The serine of an Asp-Ser-Leu motif, where acyl carrier proteins typically carry their phosphopantetheine arm, marks one edge of this site. The target is the acyl carrier protein of a Porticoccaceae bacterium, and the binder is an antibody Fv. Every structure and binding effect described here is a computed prediction, and nothing has been measured.

Target sequence: MDDSNQSAVEKTVREFIGKNPAVKSNHVEMDMSLKDLNIDSLEKLSIGMDLEDEYSIEFTDEEIEEFATVSDVVTAVETALTAKTEAQVASTPPQQSQHKTSGTNHSI

Starting design: VH: QVQLQQSAAELARPGASVKMSCKASGYTFTNNLMHWIKQRPGQGLEWIGYINESNGRTEYNQKFRDKTTLTADKSSSTAYMQLSSLTSEDSAVYYCARWVVGSSSKIYWGQGTLVTVSA VL: QAVVTQESALTTSPGETVTLTCRSSTGAIDEGNYANWVQEKPDHLFTGLIGGTGNRFPGVPARFSGSLIGDKAALTITGAQTEDEAIYFCALLHIRRLVFGGGTKLTVL

Structure prediction before any mutation:
């Protein structure tokens, strides 16, 4: 079971929200409304993009707009991570090459 | 204070390409999106697209998708726009712009780069 | 795709109050669209006037104000002056996309 992964995502999301300069609360709890934390549409976008970078995931604009609570954001990250894992199982991503060769590297 | 410094005017021939730059300075950007806007006399302002300077993600207005390529160099805080297969319709002033959160969500503009396409 | 509509032209006189409007085809404009108003004068001189619906840029005269009126964003010039003759664009943010109106040419006679 991945309780530690869920807990890690929850902690990271709460941290990313809590460090936002607009947020005045000492506590960021899962059931809190983003509006009540003083997070507007640009702040939601900023938080969403920071999480995209942190987890190497993508949110649609519609997903970001629909963030209403801290829990919604956590769920969105978890859903995107699950989709990313399923896509990786279904296909092999291209590997980044350190050397481009048309022959054997060992000849060097 | 937010400043966006754009590269110098470009004179080009039809069919060529140009690449212009927009360097951001002024310290506190709370998001990484750099927007690009086209202005022609009588055509108003057209949004070209944005680039997320932190990860290179782009979104284009469909009208400009085959015309433009947006790139960025995170280490120098510089965004680039390349226009390809130039025609007279590409003669315009091109602006970079950013949102600055904490300044009441204002758009700050670069000074513009004039592109002139002539035979 | 969103289409943003503005009056094509308005005429006013010095000292009059004039209101320019901005409407979105996708629905009512609200605070989450962060309506910006930009003034264009000859030689492509762009001056930001209003951001985030009603917040004046530094140095913008108090006669310029922004608001939401019904489903629209509005720029009001209270006591128009001859130097206010210009083209005024509204810009709306739709999440990560900017959409511009066609601009309103304001004539002050």
């Amino acid at each position: 079971m991945d309780d530690s992964n869920q807990s890690a995502v929850e902690k990271t999301v709460r941290e990313f929200i809590g460090k936002n300069p607009a947020v005045k609360s000492n506590h960021v709890e899962m059931d809190m409304s983003l509006k009540d934390l003083n997070i507007d549409s640009l702040e939601k976008l900023s938080i969403g993009m920071d999480l995209e970078d942190e987890y190497s995931i993508e949110f649609t604009d519609e997903e970001i707009e629909e963030f209403a609570t801290v829990s919604d954001v956590v769920t969105a990250v978890e859903t995107a991570l699950t989709a990313k894992t399923e896509a990786q199982v279904a296909s092999t991503p291209p590997q980044q090459s350190q050397h481009k060769t048309s022959g054997t590297n060992h000849s060097i | 204070q937010v400043q966006l410094q754009q590269s110098a005017a470009e004179l080009a021939r039809p069919g060529a390409s140009v690449k212009m730059s927009c360097k951001a300075s002024g310290y506190t950007f709370t998001n990484n999106l750099m927007h690009w806007i086209k202005q022609r006399p009588g055509q108003g302002l057209e949004w070209i697209g944005y680039i997320n300077e932190s990860n290179g993600r782009t979104e284009y207005n469909q009208k400009f998708r085959d015309k433009t390529t947006l790139t960025a160099d995170k280490s120098s805080s510089t965004a680039y726009m390349q226009l390809s297969s130039l025609t007279s319709e590409d003669s315009a002033v091109y602006y970079c712009a950013r949102w600055v959160v904490g300044s009441s969500s204002k758009i700050y503009w670069g000074q513009g780069t004039l592109v002139t396409v002539s035979a | 795709q969103a289409v943003v509509t503005q009056e094509s032209a308005l005429t006013t006189s010095p000292g009059e109050t004039v209101t320019l409007t901005c409407r979105s085809s996708t629905g009512a404009i609200d605070e989450g669209n962060y309506a910006n108003w930009v003034q264009e004068k000859p030689d492509h001189l762009f001056t930001g006037l209003i951001g985030g619906t009603g917040n004046r840029f530094p140095g913008v005269p108090a006669r310029f104000s922004g608001s939401l009126i019904g489903d629209k964003a509005a720029l009001t010039i209270t006591g128009a002056q001859t130097e206010d003759e210009a083209i005024y664009f509204c810009a709306l943010l739709h999440i990560r996309r900017l959409v511009f109106g066609g601009g309103t040419k304001l004539t002050v006679l």

Numbering runs sequentially along each chain. Binder residues carry H: for the heavy chain or L: for the light chain, and target residues have no prefix.

From that serine, Ser41, a helix presents the hydrophobic Leu42, Leu45 and Met49, then the acidic Asp50, Glu52 and Asp53. A loop leads to another helical stretch bearing Asp61, Glu62, Ile64 and Glu65. In the starting model, H:Asn31 and H:Leu33 rest on Met49, while H:Val101 and L:Tyr34 lie against Leu42. H:Arg57 and L:Arg96 both reach Glu52 and the backbone of Phe59. Each mutant is built on the running best and compared with it.

With L:I95F, in CDR-L3, predicted affinity rises. The isoleucine packs against only Asp61 and Glu65, whereas the phenylalanine keeps both and adds Ser41, Leu45 and Ile64. The larger ring probably spans the space between the two helical stretches, covering hydrophobic surface that the shorter side chain cannot reach. This mutant becomes the running best.

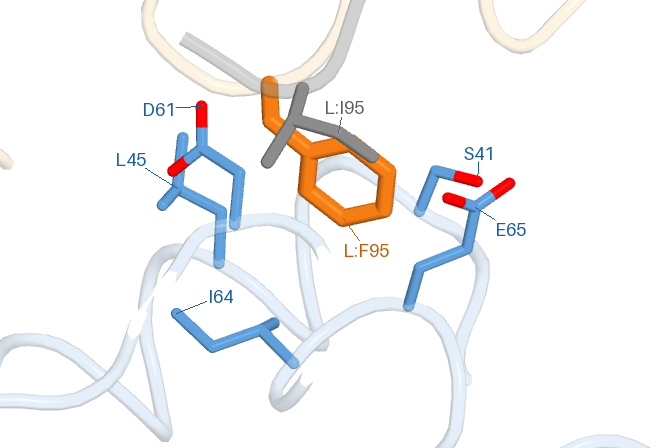
L:I95F beside Ser41, Leu45, Asp61, Ile64 and Glu65, with the old side chain in gray, the new one in orange and target residues in blue. Here and below, any dashes link polar atoms that lie close in one sampled model; the text counts only contacts that most of the models share.

H:L33R + L:Y34D lowers predicted affinity. In CDR-H1, the arginine stays on Met49 and adds a salt bridge to Asp53. In CDR-L1, the aspartate still meets Leu42 but lacks the tyrosine's hydrogen bond to Asp40. Elsewhere, H:Asn52 replaces H:Ser54 as a hydrogen-bond partner of Asp53, and H:Arg57 lets go of the Phe59 backbone. A carboxylate near Asp40 may be unfavorable, but neither swap is tested alone, and the pair is dropped.

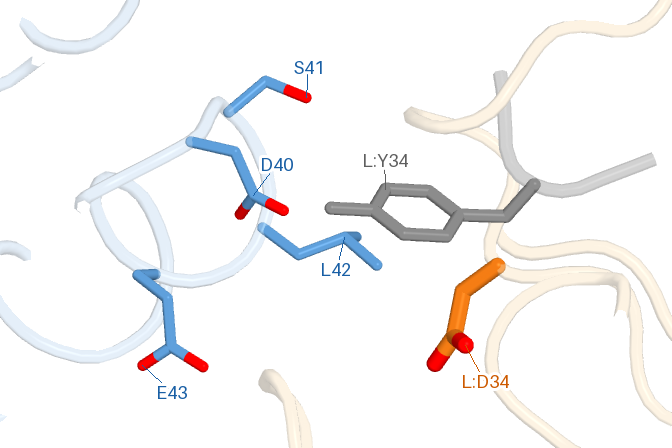
The L:Y34D swap with Asp40, Ser41, Leu42 and Glu43.

For H:N31D + H:L33I, predicted binding is sharply reduced. Beforehand, H:Asn31 only grazes Met49 and H:Leu33 packs against it. The mutant cannot be placed reliably on the target, so there are no new contacts to read. Either the added negative charge or isoleucine's branching close to the backbone could disturb CDR-H1, and this pair cannot distinguish them.

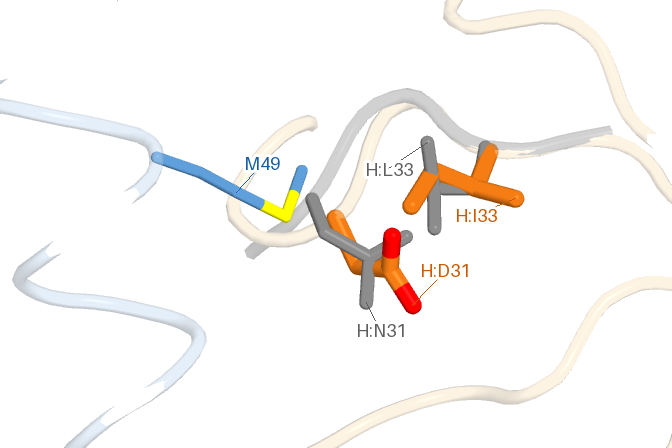
H:N31D + H:L33I near Met49, overlaid on the earlier design's pose.

Predicted affinity falls with H:N32Y. This CDR-H1 asparagine lightly touches Met49 and Asp53, and the tyrosine makes equally faint contact with Glu43, Ser46 and Met49. The binder shifts, bringing L:Leu93 onto Leu42 but breaking the hydrogen bonds from H:Ser54 to Asp53 and from H:Arg57 to the Phe59 backbone. L:Arg96 also stops packing on Asp61. The ring seems to displace the interface without finding a good seat of its own.

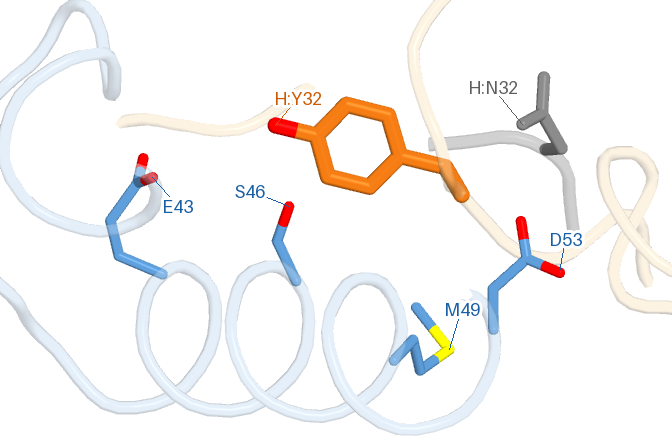
H:N32Y shown with Glu43, Ser46, Met49 and Asp53.

H:N31D alone leaves predicted binding essentially unchanged. Aspartate skims Met49 just as asparagine does, and the loss of two hydrogen bonds, H:Ser54 to Asp53 and L:Tyr34 to Asp40, carries no evident cost. The earlier double swap therefore probably suffers from H:L33I, by itself or in combination. The running best keeps its asparagine.

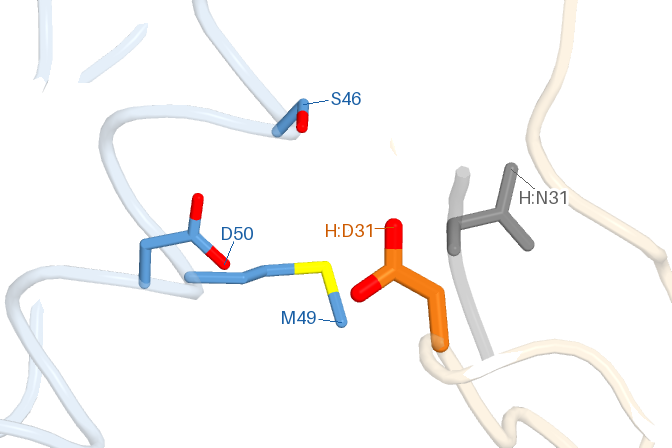
H:N31D next to Ser46, Met49 and Asp50.

L:R96F is predicted to be very harmful. This CDR-L3 arginine forms salt bridges with Glu52 and Asp61, packs on Leu45 and Asp61, and donates a hydrogen bond to the Phe59 backbone. Its own backbone also bonds to Asp61. With phenylalanine, no dependable binding arrangement emerges. A ring could in principle cover Leu45, but it offers neither the charge nor the side-chain donors that this acidic patch appears to need.

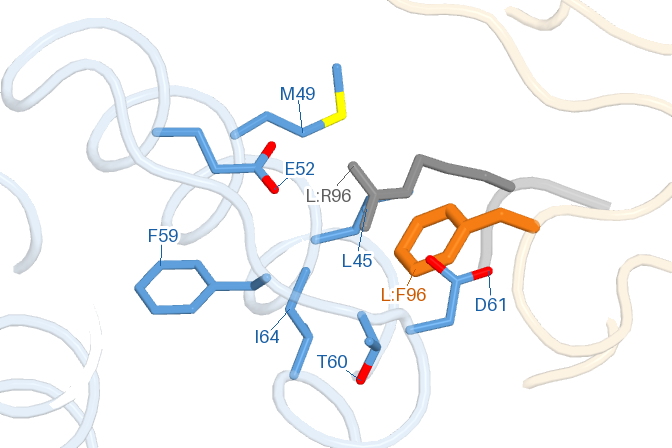
L:R96F overlaid on the earlier design's pose, among Leu45, Glu52, Phe59 and Asp61.

Under L:F95S + L:R96F, predicted affinity is far lower. The pair removes both the ring lying across Leu45 and Ile64 and the arginine linking Glu52 to Asp61, and the modelled complex is too uncertain to interpret. Since L:R96F is so damaging by itself, this mutant says little about the serine.

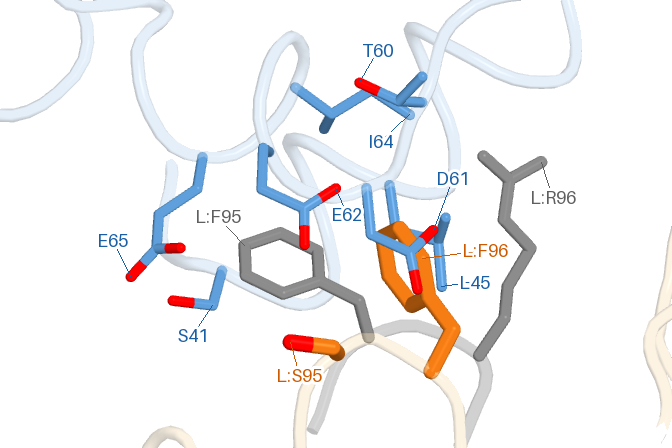
L:F95S + L:R96F overlaid on the earlier design's pose, with Ser41, Leu45, Asp61, Ile64 and Glu65.

L:R97Q, one position further along CDR-L3, makes predicted affinity fall steeply. The arginine forms a salt bridge with Glu62, and the glutamine mutant has no well-defined placement on the target. Glutamine is long and polar but neutral, which suggests that positive charge matters opposite Glu62. An effect on the loop's shape is also possible.

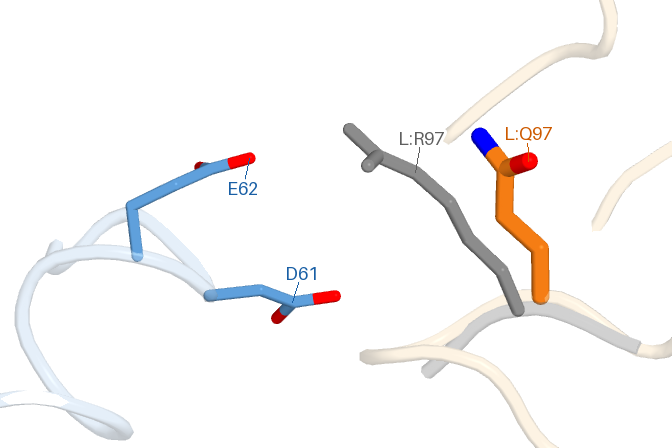
L:R97Q by Asp61 and Glu62, overlaid on the earlier design's pose.

Taken alone, L:F95S greatly reduces predicted binding. The phenylalanine's packing on Ser41, Leu45, Asp61, Ile64 and Glu65 gives way to a model with no trustworthy interface. Phenylalanine now ranks above isoleucine at this position, with serine well behind, an order consistent with a need for hydrophobic bulk.

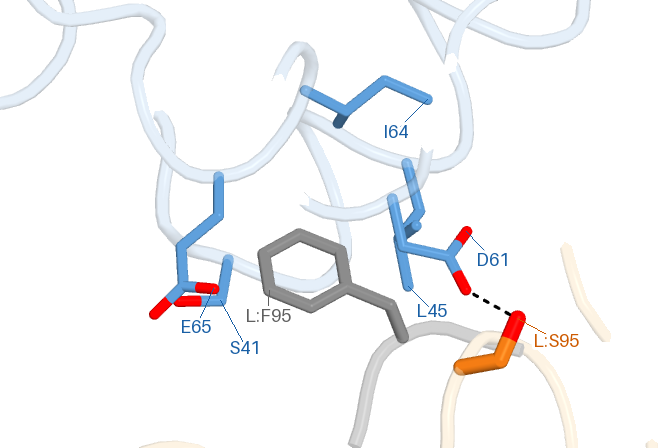
L:F95S with Ser41, Leu45, Asp61, Ile64 and Glu65.

H:G102D, in CDR-H3, is predicted to be helpful. Glycine and aspartate both merely brush Leu42, so direct contacts do not explain the gain. Elsewhere, H:Asn31 acquires hydrogen bonds to Ser46 and Asp50, H:Arg57 packs against Glu58, and L:Tyr34 loses its bond to Asp40. Replacing a flexible glycine may restrain the loop and settle the heavy chain differently. The swap joins L:I95F in the running best.

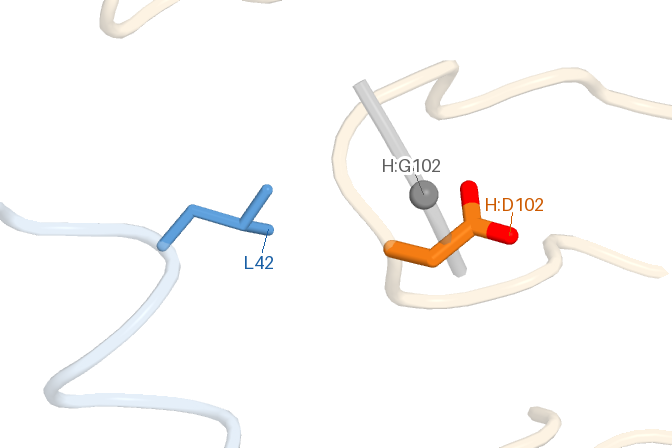
H:G102D near Leu42, with the old binder overlaid on the new pose.

Predicted affinity is higher with L:Y34N + L:L93R. The tyrosine packs on Leu42 and bonds to its backbone, while the asparagine makes only glancing contact. In CDR-L3, the leucine has no consistent target contact, and the arginine just reaches Leu42 and Leu45. H:Val101 gains packing on Ser46, and H:Arg57 leaves Glu58. The smaller residue at L:34 might make room for the arginine, whose charge suits an acidic target, but no new salt bridge appears and neither swap can be credited separately. Both are carried forward.

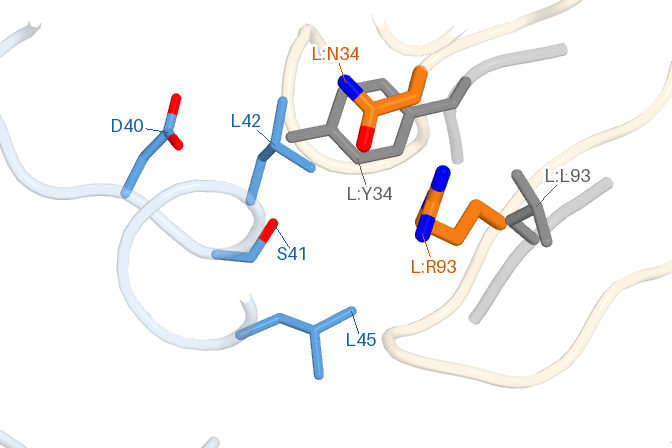
L:Y34N + L:L93R with Asp40, Ser41, Leu42 and Leu45.

L:R96H brings a large fall in predicted affinity. The arginine in the running best still ties together Glu52, Asp61 and the Phe59 backbone, whereas the histidine mutant yields no credible complex. Histidine can form hydrogen bonds, but it is shorter and mostly uncharged at neutral pH, so it probably cannot serve both carboxylates.

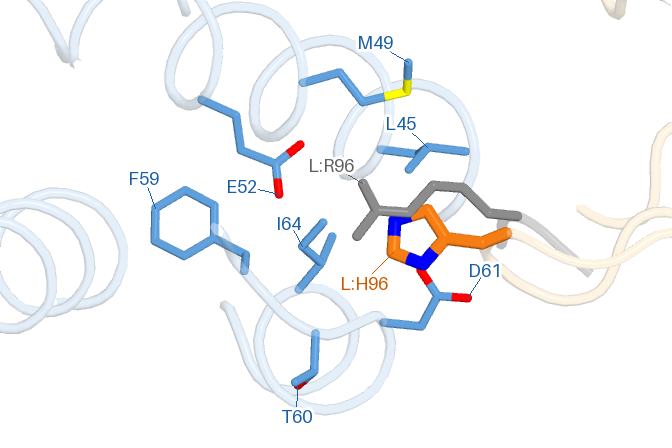
L:R96H overlaid on the earlier design's pose, among Leu45, Glu52, Phe59 and Asp61.

With L:R96K, predicted binding is strongly reduced. Lysine retains the packing on Leu45, the salt bridge to Glu52 and the hydrogen bonds to Phe59 and Asp61, but it loses the salt bridge to Asp61. Extra packing by H:Arg57 on Glu58 and L:Arg93 on Leu45 does not compensate. Together with the phenylalanine and histidine results, this implies that charge alone is insufficient. Arginine's broad guanidinium group can engage two acids here, while lysine's compact amine manages one.

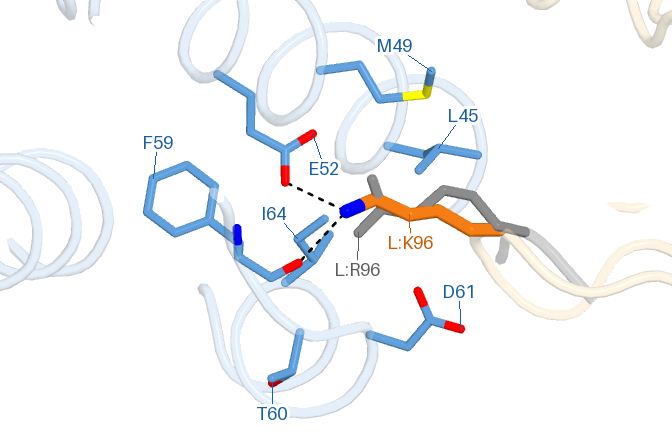
L:R96K with Leu45, Glu52, Phe59 and Asp61.

L:G32D, in CDR-L1, is predicted to be harmless, though it brings no clear benefit. The glycine hardly meets Ser41. The aspartate forms hydrogen bonds with that serine, involving the backbone of each, but also puts a negative charge close to Asp40. The new bonds and the repulsion may roughly cancel, and the swap is not kept.

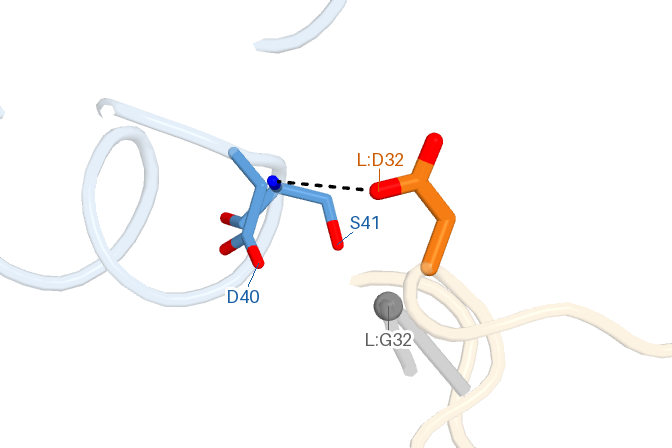
L:G32D beside Asp40 and Ser41.

Predicted affinity falls a long way with H:N32Y + L:N34Y. The two asparagines make only light contact, with Met49 and Leu42 respectively, and with both tyrosines present the binder's position is unresolved. H:N32Y is already unfavorable on an earlier design, and the restored L:Tyr34 might crowd L:Arg93, but their shares of the loss cannot be separated.

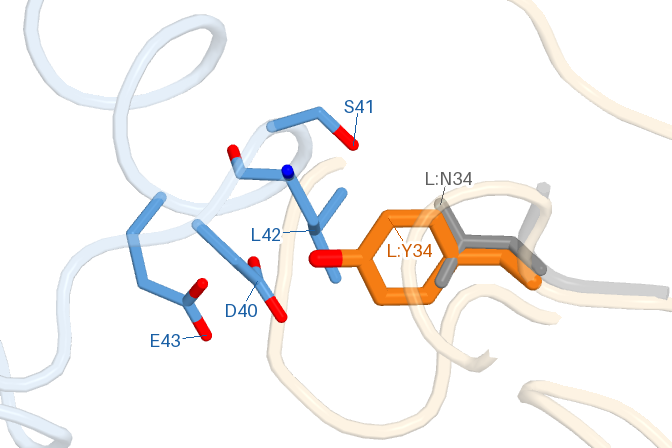
L:N34Y overlaid on the earlier design's pose, near Asp40, Ser41, Leu42 and Glu43.

After H:N31V, predicted binding is about the same. Valine preserves the asparagine's packing on Met49 and gives up its hydrogen bond to Asp50, while L:Arg93 picks up a bond to Ser41. Since aspartate is also tolerated here on an earlier design, the position appears permissive and its hydrogen bond dispensable. The running best stays as it is.

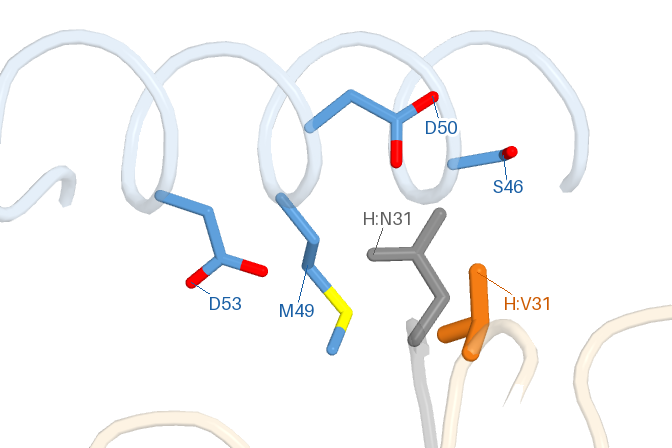
H:N31V with Ser46, Met49, Asp50 and Asp53.

The best design overall is H:G102D + L:Y34N + L:L93R + L:I95F. Its predicted affinity is far higher than that of the starting design, and its interface is modelled with confidence.

Final design: VH: QVQLQQSAAELARPGASVKMSCKASGYTFTNNLMHWIKQRPGQGLEWIGYINESNGRTEYNQKFRDKTTLTADKSSSTAYMQLSSLTSEDSAVYYCARWVVDSSSKIYWGQGTLVTVSA VL: QAVVTQESALTTSPGETVTLTCRSSTGAIDEGNNANWVQEKPDHLFTGLIGGTGNRFPGVPARFSGSLIGDKAALTITGAQTEDEAIYFCALRHFRRLVFGGGTKLTVL

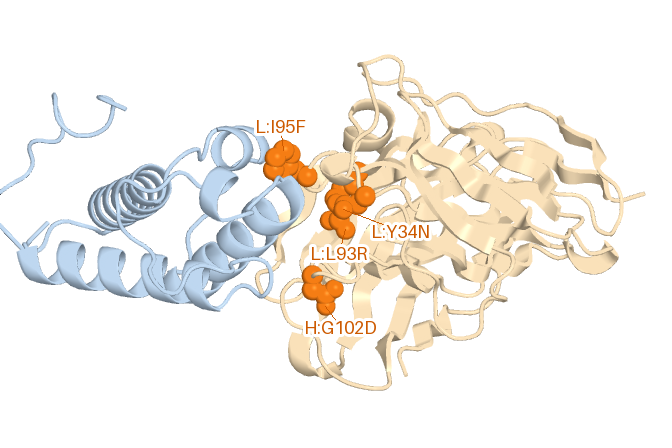
The whole final complex, with the target in pale blue, the binder in pale orange and the side chains that differ from the start as orange spheres.

Above all, the predictions favor three consecutive CDR-L3 residues. Position L:95 calls for a large hydrophobic side chain, best met by phenylalanine, which lies on Ser41, Asp61, Ile64 and Glu65 in the final model. Position L:96 needs arginine to bridge Glu52 and Asp61 while bonding to the Phe59 backbone. Arginine is also favored at L:97, facing Asp61 and Glu62.

The heavy chain supplies the supporting contacts, with H:Leu33 on Met49, H:Val101 across Leu45, Ser46 and Met49, and H:Arg57 at Glu52 and the Phe59 backbone. Of these, only H:33 is varied, and neither mutant that changes it matches the leucine design. The models also prefer aspartate to glycine at H:102 and favor L:Asn34 with L:Arg93 as a pair, while H:31 and L:32 allow some freedom. They argue against a small polar residue at L:95, a neutral one at L:97, tyrosine at H:32, and replacing L:Arg96, even with lysine.